Engineer: The starting design is a nanobody against the bacterial cobaltochelatase CobN, possibly just one domain of it.

Target: MLKIVAIVWQSYYNMLLKASKDIKDFSVKVYSVRALENERQKLEDALKELDDADIVFFYRSNESVWEEIERKVKEGGIKGKIVCLGHDPSYWTLSNWSRTLGSL

Starting binder: DVQLVESGGGLVQAGGSLGLSCAASGTSFSFIVMGWYRQAPGKQREMVATSISDGITYYADSAKGRFTISRDNAKNTVYLQMNSLKPEDTAVYYCNYLLLTPNPQFEQYWGQGTQVTVSS

The predicted pose of the binder on its target:
């Protein structure tokens, strides 16, 4: 079963969590970055989940915890495709799938 | 609106080959996942083959070595080449696409299915 792990800006958490429950053929785990900022164990669990995810999705925001998430990505060892969005285009460079938004 | 249309199904004798295709229309975004599922009468739908973006592929054990998935991102089209077909491959075959939108959303789409029948 394909595995999707999403870490997103709080404003999109509930919408994406609700949408993920309708996807039955994939394993989807959605984390709020606010929750990860506030709960160290939850952050560690989410970072561990990235290691074997087939698709990693970020909607990056300004919280300092994003620096730790980005360090995890830059260490390597994440096998999956990484899509990183956010309101600031400079966030998008964390992606390793260059065709996500530009392949029209 | 996104629409998926399968084609290529039909009747084939055991040991034969068949190629399926599925084309998506109605969006300018790229699909991150394109895949094939099947459902035989009285059975649950099962994954057959899945393609992720730049050539990562997964096959069900029953398909390995006999089936080949490929995709054409420019046409939003996925293919399934099926060789060495067996009567147990008889099923309705469905394409399944996953879109990740910038808004953001995960959106899953299904085709209506194409019948594959393998006679003994």
């Amino acid at each position: 079963m394909l595995k999707i792990v999403a870490i997103v800006w709080q404003s999109y958490y509930n919408m994406l969590l609700k949408a993920s429950k309708d996807i039955k053929d994939f394993s989807v785990k959605v984390y709020s970055v606010r929750a990860l900022e506030n709960e160290r164990q939850k952050l560690e669990d989410a970072l561990k989940e990235l290691d074997d995810a087939d698709i990693v999705f970020f909607y990056r925001s300004n919280e300092s915890v994003w620096e730790e998430i980005e360090r995890k990505v830059k260490e390597g060892g994440i096998k999956g495709k990484i899509v990183c969005l956010g309101h600031d285009p400079s966030y998008w460079t964390l992606s390793n799938w260059s065709r996500t938004l530009g392949s029209l | 609106d996104v629409q998926l249309v399968e084609s290529g199904g039909g009747l084939v004798q055991a040991g034969g080959s068949l190629g399926l295709s599925c084309a998506a229309s109605g969006t300018s975004f790229s699909f991150i996942v394109m895949g094939w599922y099947r459902q035989a009468p009285g059975k649950q739908r099962e994954m057959v083959a899945t393609s992720i973006s730049d050539g990562i592929t997964y096959y069900a054990d029953s398909a390995k070595g006999r089936f080949t998935i490929s995709r054409d991102n420019a046409k939003n089209t996925v293919y399934l080449q099926m060789n060495s077909l067996k009567p147990e491959d008889t099923a309705v075959y469905y394409c399944n696409y996953l879109l990740l939108t910038p808004n953001p959303q995960f959106e899953q789409y299904w085709g209506q299915g194409t019948q594959v029948t393998v006679s003994s």

Numbering runs sequentially along each chain, without antibody conventions. How does the binder sit?

Analyst: Its CDR3 lays Leu100, Pro104 and Phe106 on a hydrophobic surface around target Phe57. CDR1 touches target Phe26 and Trp97, CDR2 meets target Leu2, Asp54 and Lys81, and framework Arg45 forms a salt bridge with target Asp25. Every structure and outcome here is a computed prediction, not a laboratory measurement. An edit carries forward only if it improves on the running best.

Engineer: The first step is P102S in CDR3, where proline grazes target Tyr59, Leu85 and Leu101. Does it leave affinity intact?

Analyst: Yes, predicted affinity is about the same, so the starting design stays. Serine rests on target Leu101 and makes a backbone hydrogen bond with target Gly102, while binder Phe106 loses target Phe57. The gains and losses may cancel.

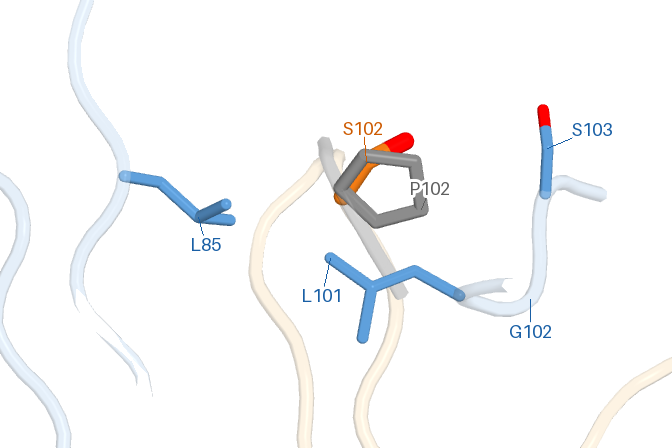
P102S near target Leu85, Leu101 and Gly102, with the old side chain gray, the new one orange and target residues blue. Only one of the repeated predictions is pictured each time, with dashes for its possible hydrogen bonds; the discussion ignores those that don't recur across predictions.

Engineer: CDR2's Tyr58 lies against target Leu2 and Asp54, hydrogen bonding to the latter. Does Y58F bind better or worse than the running best?

Analyst: Worse, in the prediction. Phenylalanine touches both residues but lacks the hydroxyl, so the lost hydrogen bond is the likely cost.

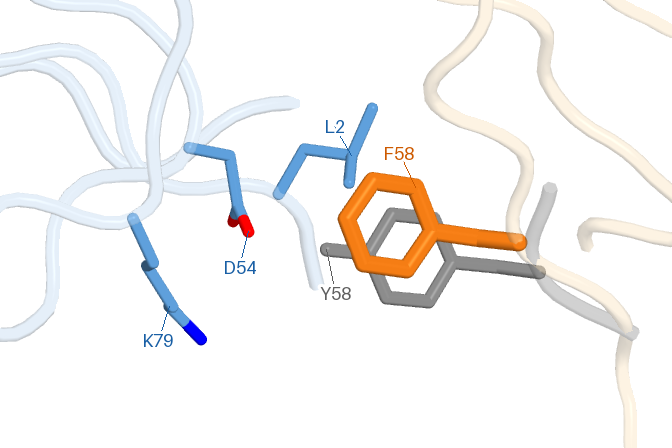
Y58F near target Leu2, Asp54 and Lys79.

Engineer: Gln105 in CDR3 brushes target Met15, Leu16 and Ala19. How should Q105V rank against the running best?

Analyst: Below it in predicted binding. Valine skims only target Leu16. Being shorter, it may not reach the rest of that helix.

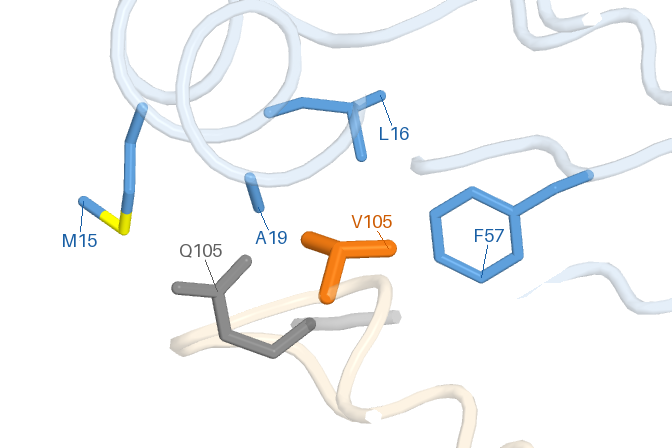
Q105V near target Met15, Leu16 and Ala19.

Engineer: CDR3's Leu100 sits against target Phe57 and Val83. After L100E, does the binder attach better?

Analyst: No, it is predicted to attach far less well, and no reliable pose emerges. A carboxylate on these hydrophobic strand residues would probably shed water without gaining a polar partner.

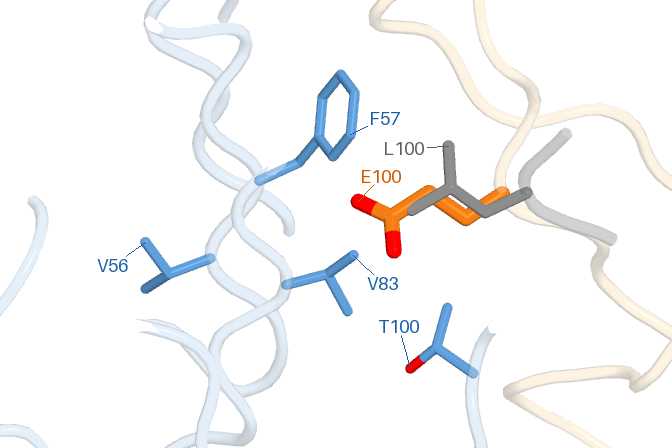
L100E laid onto the earlier design's pose, near target Phe57 and Val83.

Engineer: Phe31 in CDR1 only grazes target Trp97. With F31V, is binding tightened or loosened?

Analyst: Loosened, by the look of the prediction, and the placement is uncertain. So light a contact hardly explains it; the ring may help shape CDR1.

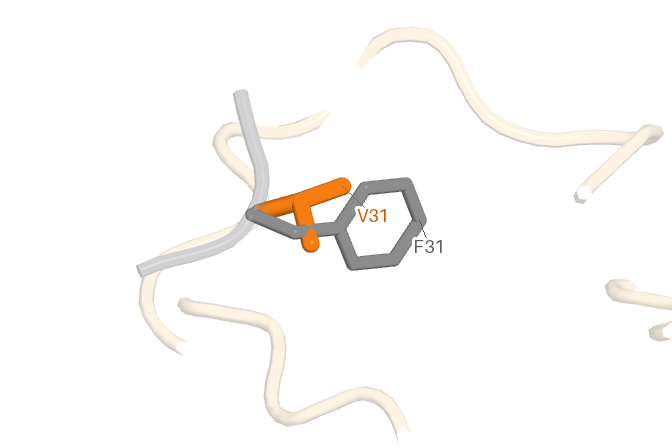
F31V, with no target residue close enough to draw.

Engineer: Neighboring Ser30 lightly touches target Trp97 and Thr100. True or false: S30D would outperform the running best.

Analyst: False, it is predicted to underperform badly, with no dependable pose. Added charge or bulk may fit poorly against this target loop.

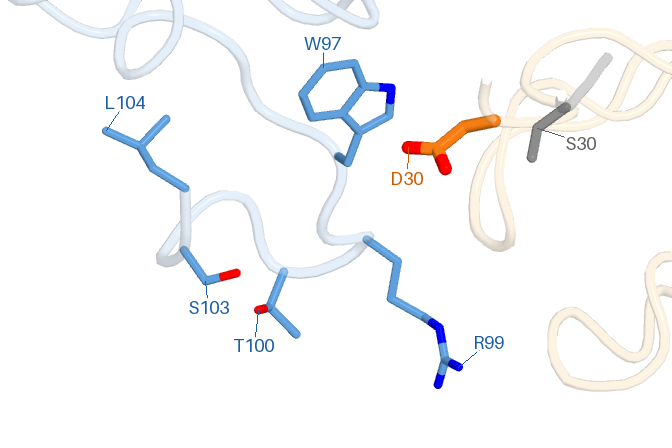
S30D near target Trp97, Arg99 and Thr100.

Engineer: CDR1's Val33 rests on target Phe26. Does V33L leave affinity intact?

Analyst: Predicted affinity actually increases, making this the running best. Leucine keeps the Phe26 contact, while binder Gln108 gains contact with target Ile23 and a hydrogen bond to the backbone of target Lys24. A little more aliphatic reach may seat the binder more snugly.

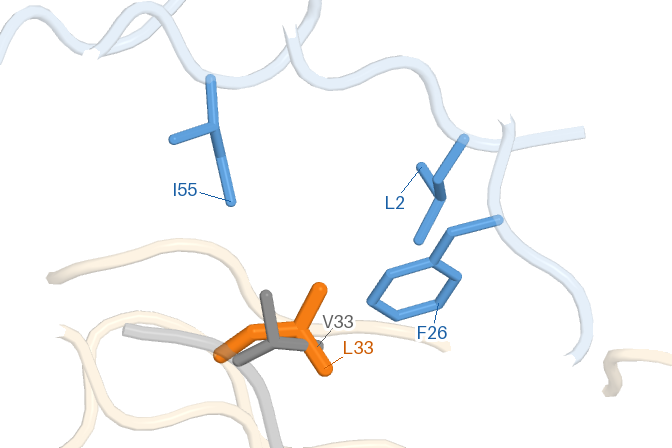
V33L near target Leu2, Phe26 and Ile55.

Engineer: Pro104 in CDR3 nestles among target Tyr12, Met15, Phe57 and Tyr59. Is P104G better or worse?

Analyst: Far worse in predicted binding, and the pose is unresolved. Glycine likely sacrifices both the ring's packing against the aromatics and its stiffening of the loop.

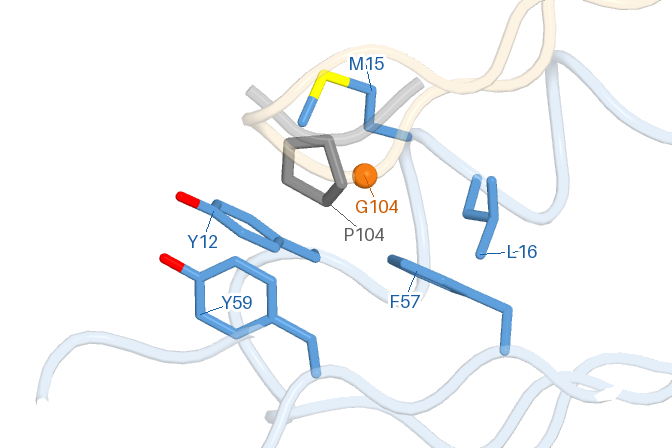
P104G near target Tyr12, Met15, Phe57 and Tyr59.

Engineer: CDR2's Thr50 contacts target Leu2. Where should T50I rank?

Analyst: Far below the running best, as modelled, with no trustworthy placement. Isoleucine might seem to suit a leucine partner, but space may be tight, or the threonine hydroxyl may matter.

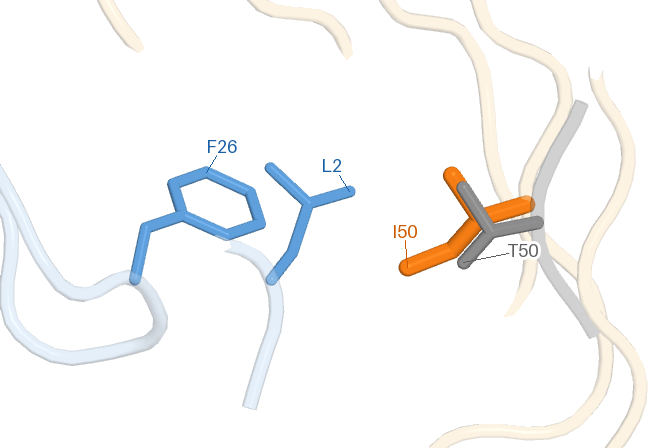
T50I near target Leu2 and Phe26.

Engineer: CDR3's Phe106 is surrounded by target Ile4, Ala6, Leu16, Ile23, Val28 and Phe57. Does F106Y attach better?

Analyst: No, predicted attachment is much weaker, and the model settles on no firm pose. The added hydroxyl probably finds neither room nor a partner in this hydrophobic pocket.

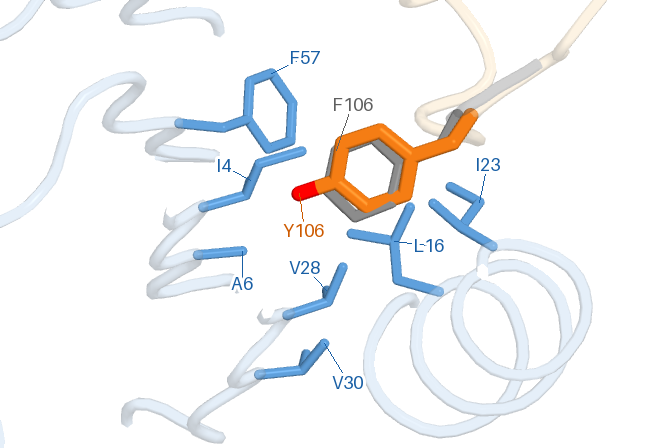
F106Y among target Ile4, Ala6, Leu16, Ile23, Val28 and Phe57.

Engineer: Ile32 in CDR1 leans on target Ile55 and Trp97. Does I32V tighten or loosen binding?

Analyst: It loosens predicted binding greatly and leaves the pose in doubt. Losing a single carbon may open a gap at the interface or within the loop.

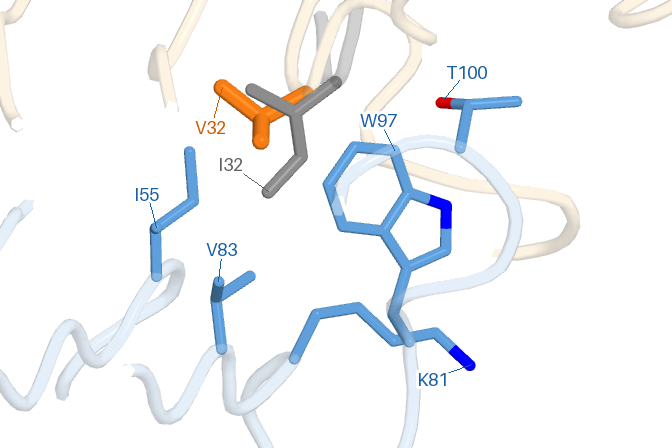
I32V near target Ile55, Val83 and Trp97.

Engineer: Back to binder Thr50, against target Leu2. True or false: T50W would beat the running best.

Analyst: False, it is expected to fall far short, without a credible pose. Both larger, more hydrophobic replacements fare poorly, suggesting that a small polar residue fits here.

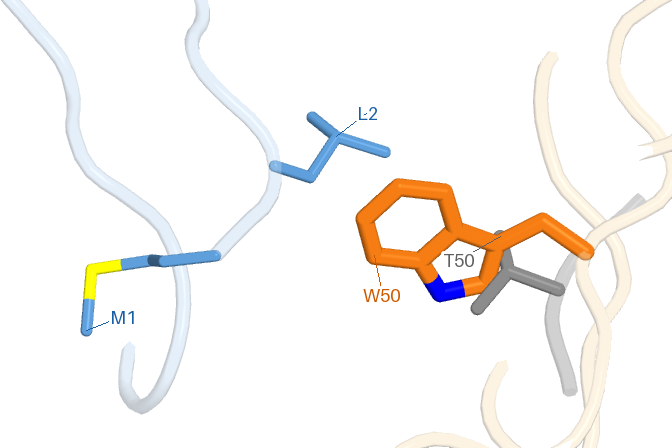
T50W near target Met1 and Leu2.

Engineer: Binder Phe31 still just brushes target Trp97. Does F31M preserve affinity?

Analyst: No, predicted affinity drops sharply, and the placement is unreliable. Methionine is hydrophobic but flexible, so the rigid ring may be what counts, though the contacts cannot show that.

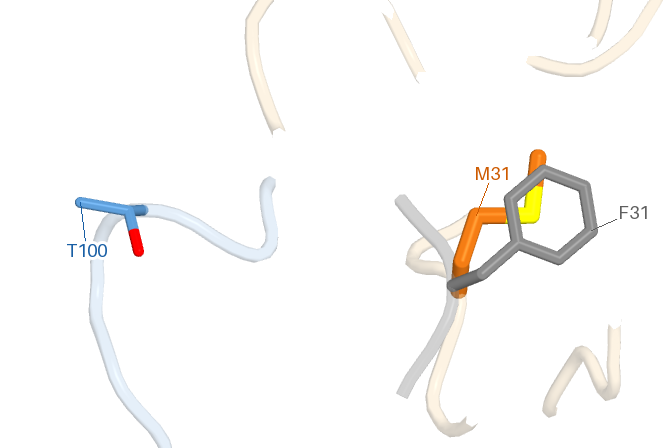
F31M near target Thr100.

Engineer: Binder Leu33 lies on target Phe26. Does L33Y leave binding better or worse?

Analyst: Much worse, by prediction, with no convincing pose. The site seems to welcome the growth from valine to leucine, but not a bulky ring with a polar tip.

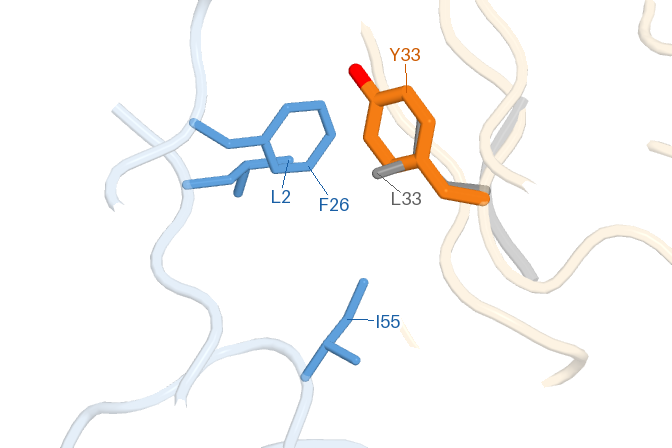
L33Y near target Leu2, Phe26 and Ile55.

Engineer: CDR2's Ser53 now touches target Lys81 and Trp97. How should S53D rank?

Analyst: Far above the running best in predicted binding, so it takes over, with V33L retained. Aspartate keeps both contacts, forms a salt bridge with target Lys81, and hydrogen bonds to the side chain and backbone of target Ser98. Those well-matched polar partners likely explain the gain.

CDR1 contacts also shift: binder Ser30 reaches target Arg99, Phe31 reaches target Val83, and Leu33 reaches target Trp97. Binder Ile32 loses target Ile55 and Trp97.

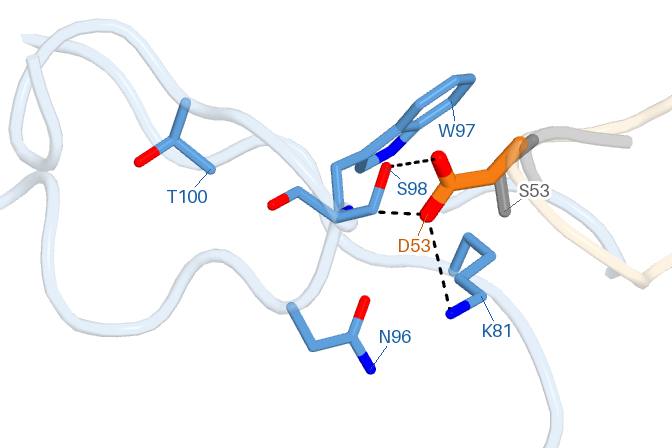
S53D near target Lys81, Trp97 and Ser98.

Engineer: Binder Asp53 thus engages target Lys81, Trp97 and Ser98. After D53W, does the binder attach better?

Analyst: No, far less well in the prediction, and its position is uncertain. Tryptophan cannot make the salt bridge and probably crowds the target loop.

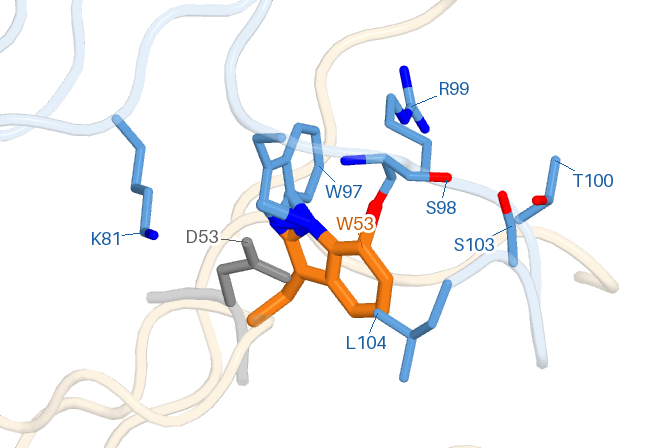
D53W near target Lys81, Trp97 and Ser98.

Engineer: Asn103 in CDR3 skims target Tyr12 and Tyr59. With N103F, is binding tightened or loosened?

Analyst: Loosened, the model suggests. Phenylalanine settles against both tyrosines, but binder Pro104 loses target Tyr12, Leu16 and Phe57. The new ring seems to displace a more valuable neighbor, despite added contacts with target Trp97 elsewhere.

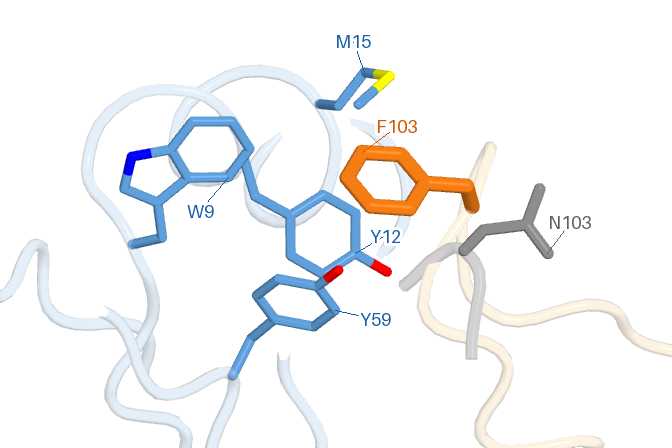
N103F near target Trp9, Tyr12 and Tyr59.

Engineer: Binder Ser30 now rests against target Arg99. True or false: S30G would outperform the running best.

Analyst: False, the two are predicted to tie, so serine stays. Glycine makes a backbone hydrogen bond with target Gly102, and binder Ser28 makes one with target Leu104, but binder Leu33 loses its contact with target Trp97. Alongside the earlier S30D, this suggests small, neutral residues suit the position.

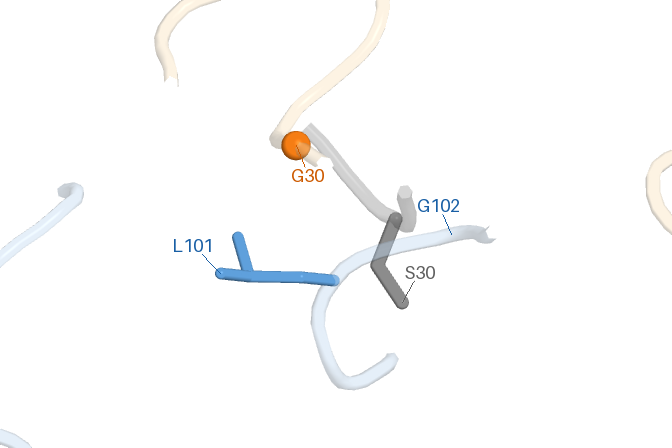
S30G near target Leu101 and Gly102, with the old binder laid onto the new pose.

Engineer: Binder Phe31 now presses on target Val83, Trp97 and Leu101. Does F31L leave affinity intact?

Analyst: No, predicted affinity falls steeply. Leucine merely grazes target Leu101, and binder Ser30, Ile52 and Leu98 also lose contacts. As with valine and methionine, hydrophobicity alone seems unable to replace the broad, flat ring.

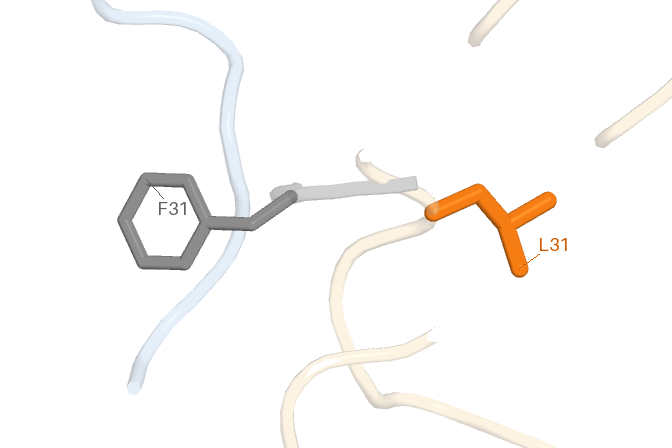
F31L with the old binder laid onto the new pose and no target residue close enough to draw.

Engineer: Which design is best overall?

Analyst: V33L/S53D, which is predicted to bind far better than the start and has a confidently modelled interface.

Final binder: DVQLVESGGGLVQAGGSLGLSCAASGTSFSFILMGWYRQAPGKQREMVATSIDDGITYYADSAKGRFTISRDNAKNTVYLQMNSLKPEDTAVYYCNYLLLTPNPQFEQYWGQGTQVTVSS

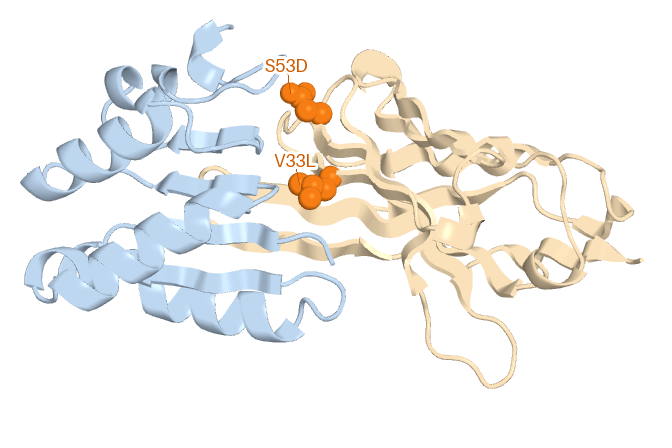
The final complex, with the target pale blue, the binder pale orange and the side chains changed by V33L/S53D as orange spheres.

Engineer: What does this target want from a binder?

Analyst: The predictions favor closely fitted hydrophobic side chains on the surface around target Phe57: binder Leu100, Pro104 and Phe106. In CDR1 they favor an aromatic Phe31 against target Val83, Trp97 and Leu101, and a medium-sized aliphatic Leu33 against target Phe26. Binder Ile32 also looks worth keeping, though it is varied only before its contacts shift.

They favor polar groups where partners are available: binder Asp53 for target Lys81 and Ser98, and the binder's Tyr58 hydroxyl for target Asp54. Binder Arg45 still pairs with target Asp25, but no step tests it.

On the binder, they favor small, neutral residues at 30 and threonine at 50, with some freedom at 102. They argue against acidic residues at 30 or 100, a hydroxyl on the ring at 106, large aromatics at 33, 50, 53 or 103, and trimming the side chains at 31, 32, 104 or 105.